Client: An arginine at the very N-terminus stands out in this site on my target, the RelE/StbE replicon stabilization toxin. How does my antibody Fv meet it?

Target: MRHSFEVSKSLEKEMEKLQKKNKRRFEALLSKMGEILDNPYHFKPLRHDMKGLRRVHIDKSFVLVFEIVEAENKVIFWDIAHHDDIYK

Starting design: VH: EVQLVESGGGLVQPGRSLRLSCTASGFFLFLFAMSWVRQAPGKGLEWVAEISDGIGPPHTEYAESVKGRFTISRDDSKSIVYLQMNSLRTEDTALYYCTRIDELALSPNEKLYTYMVVWGKGTTVTVSS VL: DIQMTQSPSSVSASVGDRVTITCRASQSISSHLNWYQQKPGKAPKLLIYAASRLQSGVPSRFSGSGSGTDFTLTISSLQPEDFASYFCQQDYSSRKTFGGGTKVEME

The two are predicted to dock like this:
């Protein structure tokens, strides 16, 4: 069964922009979101991130950031960013 | 403001076709499953058709009374959901509502709970000789 | 398809009354039942989802109960704005179905 989900306002705006201007990256994002909703625990958190955030590449350059809210069986998709900006 | 606006209703003869449109604003349609629900004059609500969100595999479902005659589709780049209605019958006469489907997952082993929070005001279809 | 039998079809009541509406499914639907309110000339409004969960903005005088095949919507103390039609709807099947409706009218 798929998890329920929310998308942050900032990611929603980025998704709208990608849909118009970078369809290949948009499709990669959608594919990865679908994988996450089917089994979000497959993608482990980085151990130094105390917020419990999880990161997964959607392509070679960009990373999707999400969180699992276990009490609600829900995924929150927070942001997409260039991988160089994520590890700062 | 979250809003759904239906259009394309009208008076048509039996056997003809009509296409309804549902324009979404105030939210990113792509993230939501959508449905059509109709209500004949003085009658109750009848669920008609449903289309999945844009994230998962495409899926549509239809009420038995319309299956094979009606087709639900979506154009997410325009934020529009369509209902193509072919081979119309007098019993298709109704006010047609577009709805947004919200979901709740209580556990990974249960079916998703679905319910309709956002409704449009509807568009009237009259099928008469 | 799953048939939803709603009763009564209408009820006459006064402000302050406790009103109970029932909905019966032709097979078990677990807690996959929603309740909607509809006033004349308006779109339906969700009251209760997942049998017993109150939708945001809905007054606490509304409550839902039941699981399996038998479900109840209760209005603990009827208010003037509660005169309306009420519909149950199952979401257990991929093909959703509504009950026939209950009209709550002023005595």
């Amino acid at each position: 069964m798929r998890h329920s989900f929310e998308v942050s306002k900032s990611l929603e705006k980025e998704m709208e922009k990608l849909q118009k201007k970078n369809k290949r990256r948009f499709e990669a994002l959608l594919s990865k979101m679908g994988e996450i909703l089917d089994n979000p625990y497959h993608f482990k958190p980085l151990r130094h991130d105390m917020k419990g955030l999880r990161r997964v590449h959607i392509d070679k350059s960009f990373v999707l950031v999400f969180e699992i809210v276990e009490a609600e069986n829900k995924v929150i998709f927070w942001d997409i960013a260039h991988h160089d900006d994520i590890y700062k | 403001e979250v809003q759904l606006v239906e259009s394309g209703g009208g008076l048509v003869q039996p056997g003809r076709s009509l296409r309804l449109s549902c324009t979404a604003s105030g939210f990113f349609l792509f993230l939501f499953a959508m449905s059509w629900v109709r209500q004949a004059p003085g009658k109750g609500l009848e669920w008609v058709a449903e289309i999945s969100d844009g994230i998962g595999p495409p899926h549509t479902e239809y009420a038995e009374s319309v299956k094979g005659r009606f087709t639900i589709s979506r154009d997410d780049s325009k934020s529009i959901v369509y209902l193509q209605m072919n081979s119309l019958r007098t019993e298709d006469t109704a006010l047609y509502y577009c709805t947004r489907i919200d979901e709740l997952a209580l556990s990974p082993n249960e079916k998703l709970y679905t319910y309709m929070v956002v409704w449009g005001k509807g568009t009237t279809v009259t099928v008469s000789s | 398809d799953i048939q939803m039998t709603q009763s009564p079809s209408s009820v006459s009541a006064s402000v302050g009354d406790r009103v109970t509406i029932t909905c019966r499914a032709s097979q078990s639907i677990s807690s996959h039942l929603n309740w909607y309110q509809q006033k004349p000339g308006k779109a339906p409004k969700l009251l209760i989802y997942a049998a017993s969960r109150l939708q945001s903005g809905v007054p606490s005088r509304f409550s839902g109960s039941g699981s399996g095949t038998d479900f109840t919507l209760t209005i603990s103390s009827l208010q003037p704005e509660d005169f309306a039609s009420y519909f149950c709807q199952q979401d257990y099947s991929s093909r959703k179905t509504f009950g026939g409706g209950t009209k709550v009218e002023m005595e």

Consultant: Numbering sequentially along each chain, that is target Arg2, which forms salt bridges with VH Asp53 and Glu103. VH Phe28, Phe30, Leu31 and Ile55 cover a largely hydrophobic patch that includes target Phe5, Val7, Met15, Phe26, Leu30 and Met33. All structures and outcomes here come from computation, not experiment.

Client: I'm deciding whether to order VH G56Q. Does it bind better or worse than the starting design, our reference?

Consultant: Worse; predicted binding drops. VH Gly56, in CDR-H2, only grazes target Arg2. The glutamine variant cannot be placed reliably on the target, so its contacts and the cause of the drop are uncertain.

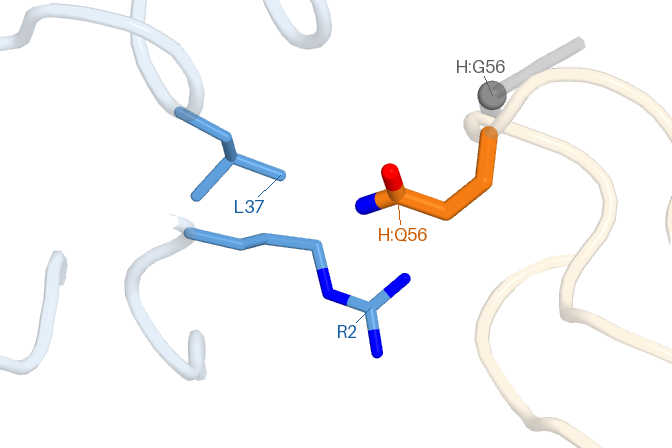
VH G56Q near target Arg2 and Leu37, with the old side chain gray, the new one orange and target residues blue. Here and below, any dashes link polar atoms that lie close in one sampled model; the text counts only contacts that most of the models share.

Client: Suppose VH G54R is introduced. What happens to binding?

Consultant: It is predicted to improve, making this the reference. In CDR-H2, glycine hardly reaches target Leu30, whereas arginine lies against it and forms a salt bridge with target Glu27. A long aliphatic stem with a positive tip seems to suit that pair. Meanwhile, VH Phe30 takes over target Met15 and Gln19 from VH Phe28, which also loses its backbone hydrogen bond to target Glu12.

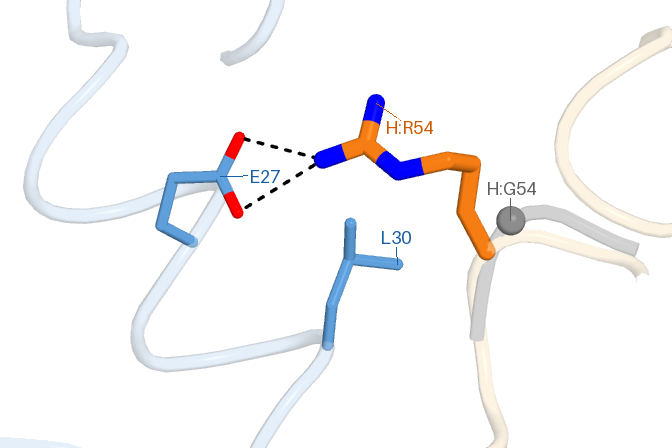
VH G54R with target Glu27 and Leu30.

Client: Does VH A105S weaken or strengthen the association?

Consultant: It strengthens it in the prediction, and the swap is kept. This CDR-H3 alanine rests on target Ser4. Serine sits against target His3 and Ser4, hydrogen-bonds to the target's Arg2 backbone and Asn73, and bonds to Ser4 through its own backbone. VH Pro108 also gains a backbone bond with target Met1. The hydroxyl probably helps by finding polar partners while adding little bulk.

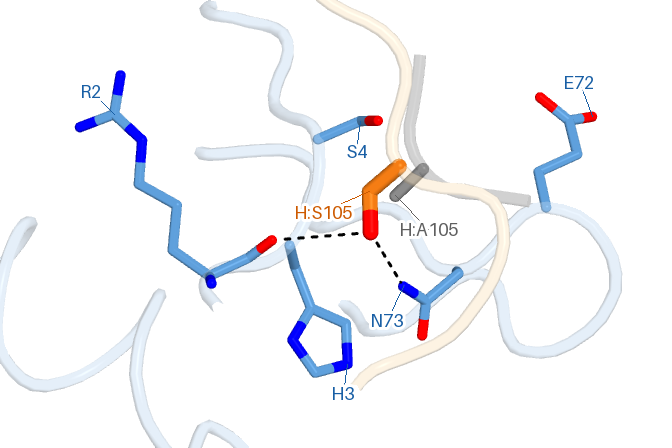
VH A105S with target Arg2, His3, Ser4, Glu72 and Asn73.

Client: Tell me whether VH L106D leaves binding better or worse than the reference.

Consultant: Worse, as modelled, so leucine stays. Either residue at this CDR-H3 position only brushes target Asn73. However, VH Ser105 loses its bonds to target Arg2 and Ser4 and its contact with His3. New contacts from VH Ser105 and Ser107 to target Asn73 apparently fail to compensate.

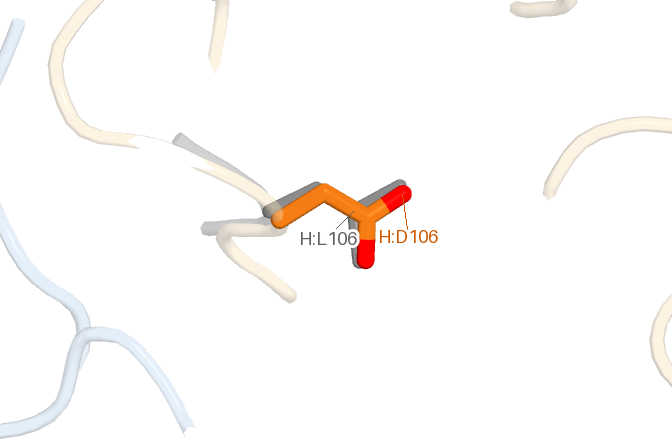
VH L106D, with no target residue close enough to draw.

Client: I need a binder at least as good as the reference. Does VH D53N clear that bar?

Consultant: Yes, it is predicted to match it, though the reference stays. Neutralizing this CDR-H2 aspartate removes its salbridge-forming charge, leaving asparagine out of contact with target Arg2 and only skimming Phe5. VH Glu103 loses its Arg2 bridge too, and VH Pro108 and Lys111 lose contacts with target Met1, while VH Ser107 gains a backbone bond to target Asn73. The tie suggests those bridges contribute little overall.

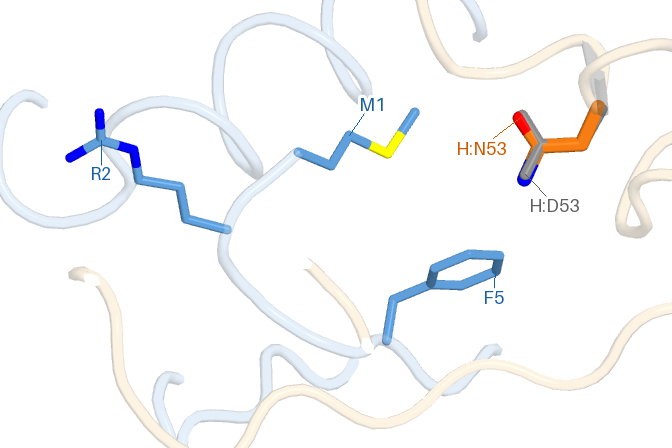
VH D53N with target Met1, Arg2 and Phe5.

Client: How would you tag VH S105P: better, worse or tie?

Consultant: Worse, by a large predicted margin. Serine's hydrogen bonds vanish, and proline merely skims target Ser4, Glu72 and Lys74. VH Pro108 loses its bond with target Met1, and VH Leu112 its packing against target Arg2. Proline has neither a hydroxyl nor a backbone NH and constrains the loop, which probably makes it a poor partner here.

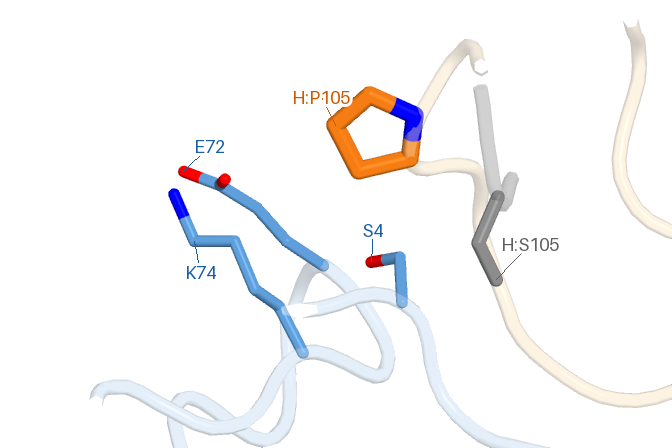
VH S105P, with the old binder laid onto the new pose, beside target Ser4, Glu72 and Lys74.

Client: If I order VH E110D, should I expect better or worse binding?

Consultant: Neither; expect about the same, so glutamate stays. The swap shortens a CDR-H3 side chain while keeping its charge, and both versions make only glancing contact with target Met1.

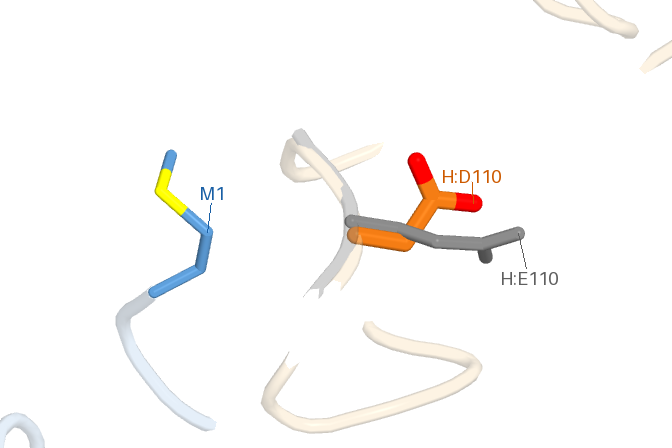
VH E110D with target Met1.

Client: Suppose the trial is VH F28L. What happens?

Consultant: Predicted binding improves greatly, and this becomes the reference. In CDR-H1, leucine lies against target Glu12 and Glu16 just as phenylalanine does, while VH Asp76, in the framework, gains a backbone hydrogen bond to target Gln19. A smaller side chain may let the binder settle against this helix, but the contacts don't fully explain so large a gain.

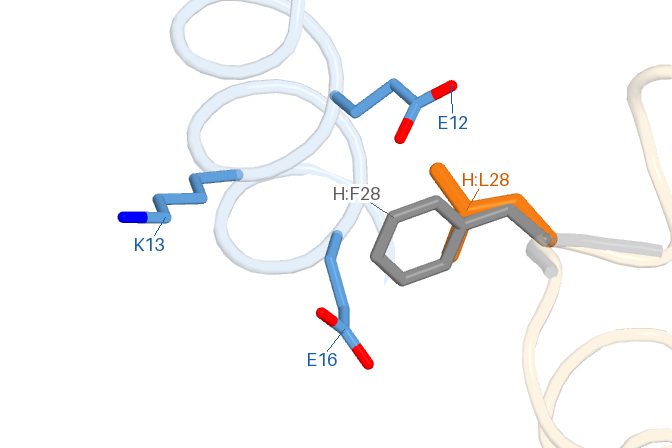
VH F28L with target Glu12, Lys13 and Glu16.

Client: Does VH G56L weaken or strengthen the association?

Consultant: It weakens it in the model. Leucine packs against target Arg2, which glycine scarcely reaches, so added contact is no guarantee. Since glutamine also loses here, CDR-H2 may need glycine's small size or backbone freedom.

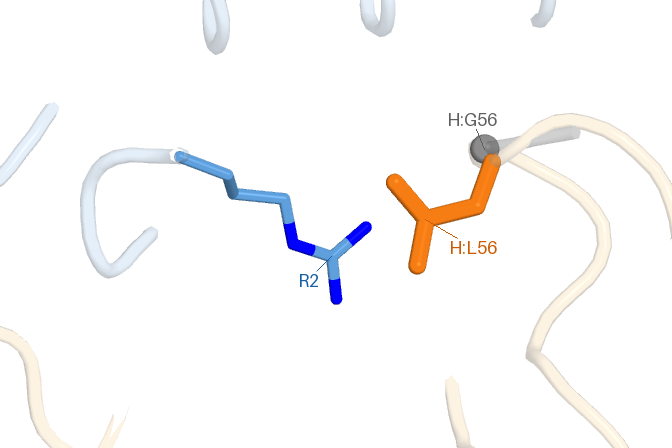
VH G56L with target Arg2.

Client: Tell me whether VH N109Y leaves binding better or worse.

Consultant: Neither; computed binding looks about equal, and asparagine stays. Neither residue at this CDR-H3 position keeps a consistent contact with the target, so the aromatic ring seems to find nothing to engage.

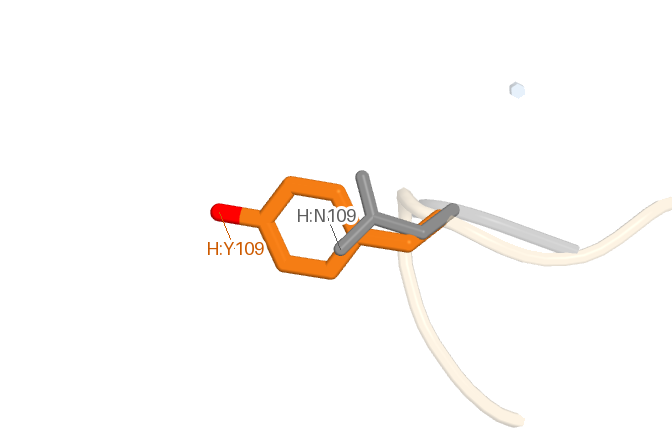
VH N109Y, with no target residue near enough to show.

Client: Is VH S105L at least as good as the reference?

Consultant: No, it is predicted to fall short. Leucine rests against target Met1, His3 and Asn73 but gives up serine's hydrogen bonds. VH Leu106 gains a backbone bond to target Asn73, while VH Leu112 loses its packing with target Arg2. Hydrophobic bulk appears a poor substitute for that polar network.

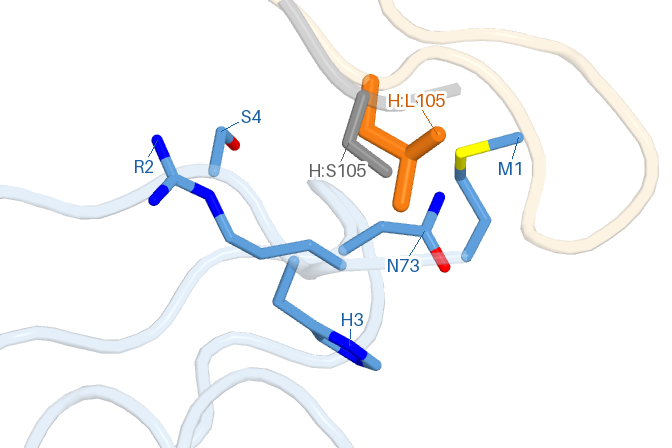
VH S105L with target Met1, Arg2, His3, Ser4 and Asn73.

Client: Better, worse or tie for VH P108S?

Consultant: A predicted tie, so proline remains. In the current reference, this CDR-H3 proline lightly touches target Met1 and Asn73. Serine makes a backbone-to-backbone hydrogen bond with Met1, but a bond to a chain end, often a mobile spot, may be worth little.

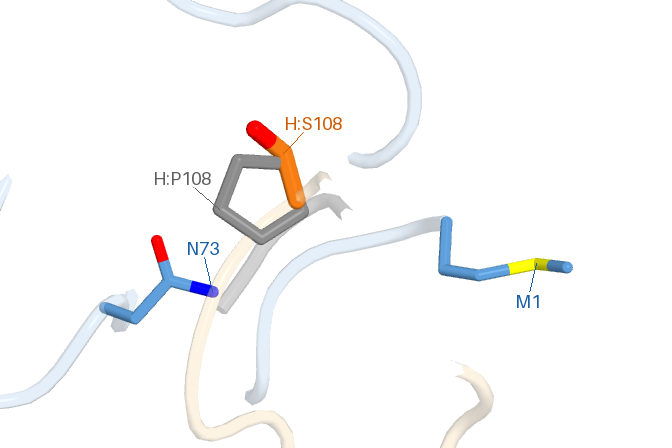
VH P108S with target Met1 and Asn73.

Client: I'm considering ordering VH L112M. Does it bind better or worse?

Consultant: Neither; it is modelled as about the same, and leucine stays. Both side chains lie against target Arg2 from CDR-H3, so one medium-sized hydrophobic residue seems to serve as well as the other.

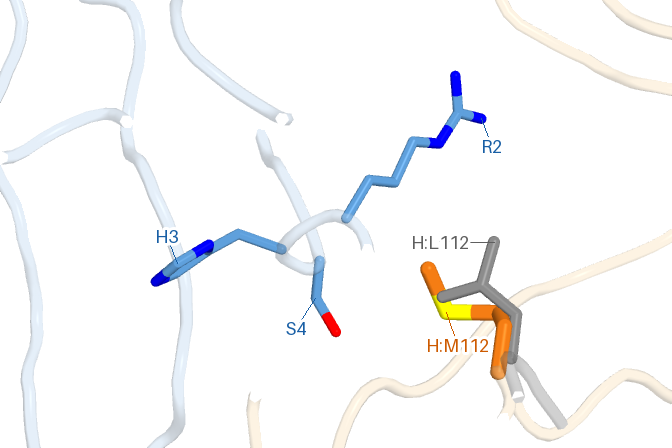
VH L112M with target Arg2, His3 and Ser4.

Client: What happens to binding if VH I55M is introduced?

Consultant: Little change is expected, and the reference holds. Methionine keeps this CDR-H2 isoleucine's contacts with target Phe5 and Met33 and reaches Leu37 as well. VH Phe30 picks up target Leu30, and VH Leu31 target Phe5. The contacts don't explain why the extra packing brings no gain.

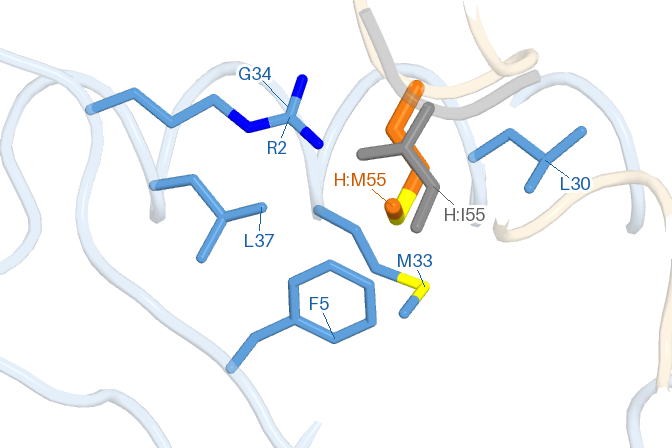
VH I55M with target residues including Phe5, Leu30, Met33 and Leu37.

Client: Does VH L31M weaken or strengthen the association?

Consultant: It is predicted to weaken it. This CDR-H1 leucine spans target Val7 and Met15, whereas methionine holds only Val7, although VH Phe30 gains target Leu30. Leucine's branched shape probably fits better between the target's strand and helix.

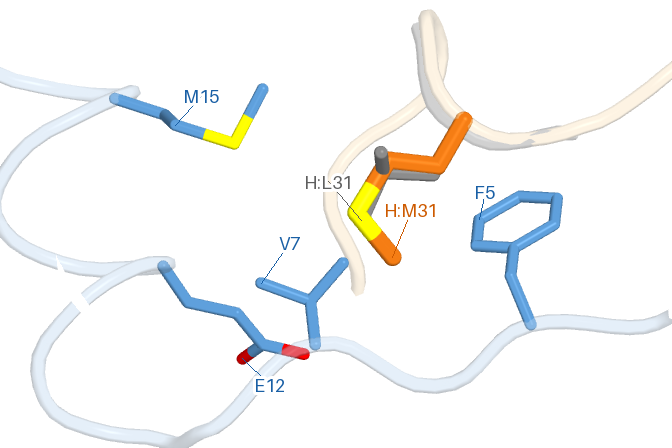
VH L31M with target Phe5, Val7, Glu12 and Met15.

Client: Tell me whether VH R54G leaves binding better or worse than the reference.

Consultant: Far worse, by prediction. Returning to glycine removes the salt bridge to target Glu27 and most of this position's contact with Leu30. VH Ser105 also loses its bonds to target Arg2 and Ser4 and its packing with His3. VH Phe30 and Leu31 gain target Leu30 and Phe5 respectively, without rescuing it. The reversal supports arginine's value and suggests it helps position the wider interface.

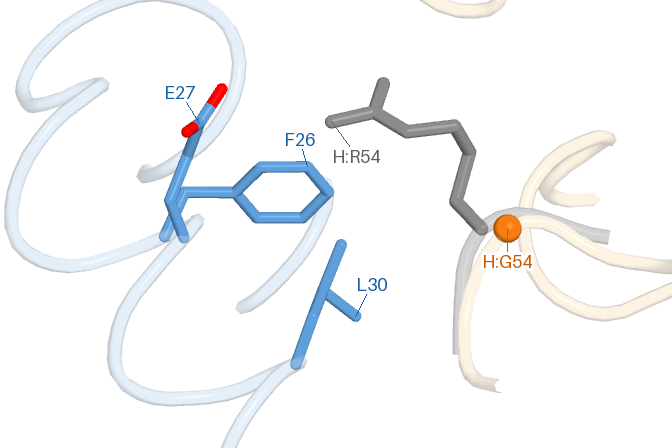
VH R54G with target Phe26, Glu27 and Leu30.

Client: Which design comes out best overall?

Consultant: The one carrying VH G54R, A105S and F28L. It is predicted to bind far better than the start, with a confidently modelled interface.

Final design: VH: EVQLVESGGGLVQPGRSLRLSCTASGFLLFLFAMSWVRQAPGKGLEWVAEISDRIGPPHTEYAESVKGRFTISRDDSKSIVYLQMNSLRTEDTALYYCTRIDELSLSPNEKLYTYMVVWGKGTTVTVSS VL: DIQMTQSPSSVSASVGDRVTITCRASQSISSHLNWYQQKPGKAPKLLIYAASRLQSGVPSRFSGSGSGTDFTLTISSLQPEDFASYFCQQDYSSRKTFGGGTKVEME

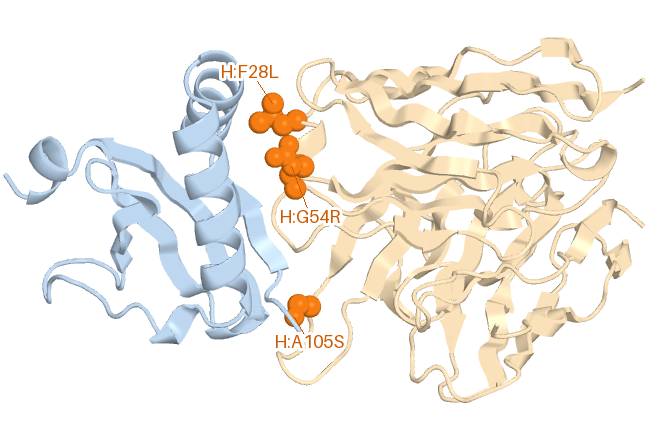
The whole final complex, with the target pale blue, the binder pale orange and side chains that differ from the start as orange spheres.

Client: So what does this target want from a binder?

Consultant: The predictions favor an interface carried by VH, with no evident part for VL. They favor arginine at VH 54 to span target Glu27 and Leu30, a small hydrogen-bonding serine at VH 105 beside the target's N-terminal stretch and Asn73, and leucine over phenylalanine at VH 28, against target Glu12 and Glu16.

Hydrophobic side chains cover the patch between them: VH Phe30 on target Met15, Gln19 and Phe26, branched VH Leu31 on target Val7 and Met15, and isoleucine or methionine at VH 55 on target Phe5 and Met33. Target Arg2 meets VH Asp53, Glu103 and Leu112, though its salt bridges look dispensable, and the swaps tried at VH 108 to 110 matter little.

The predictions argue against glutamine or leucine in place of VH Gly56, methionine at VH 31, aspartate at VH 106 and leucine at VH 105, and most strongly against proline at VH 105 or glycine at VH 54.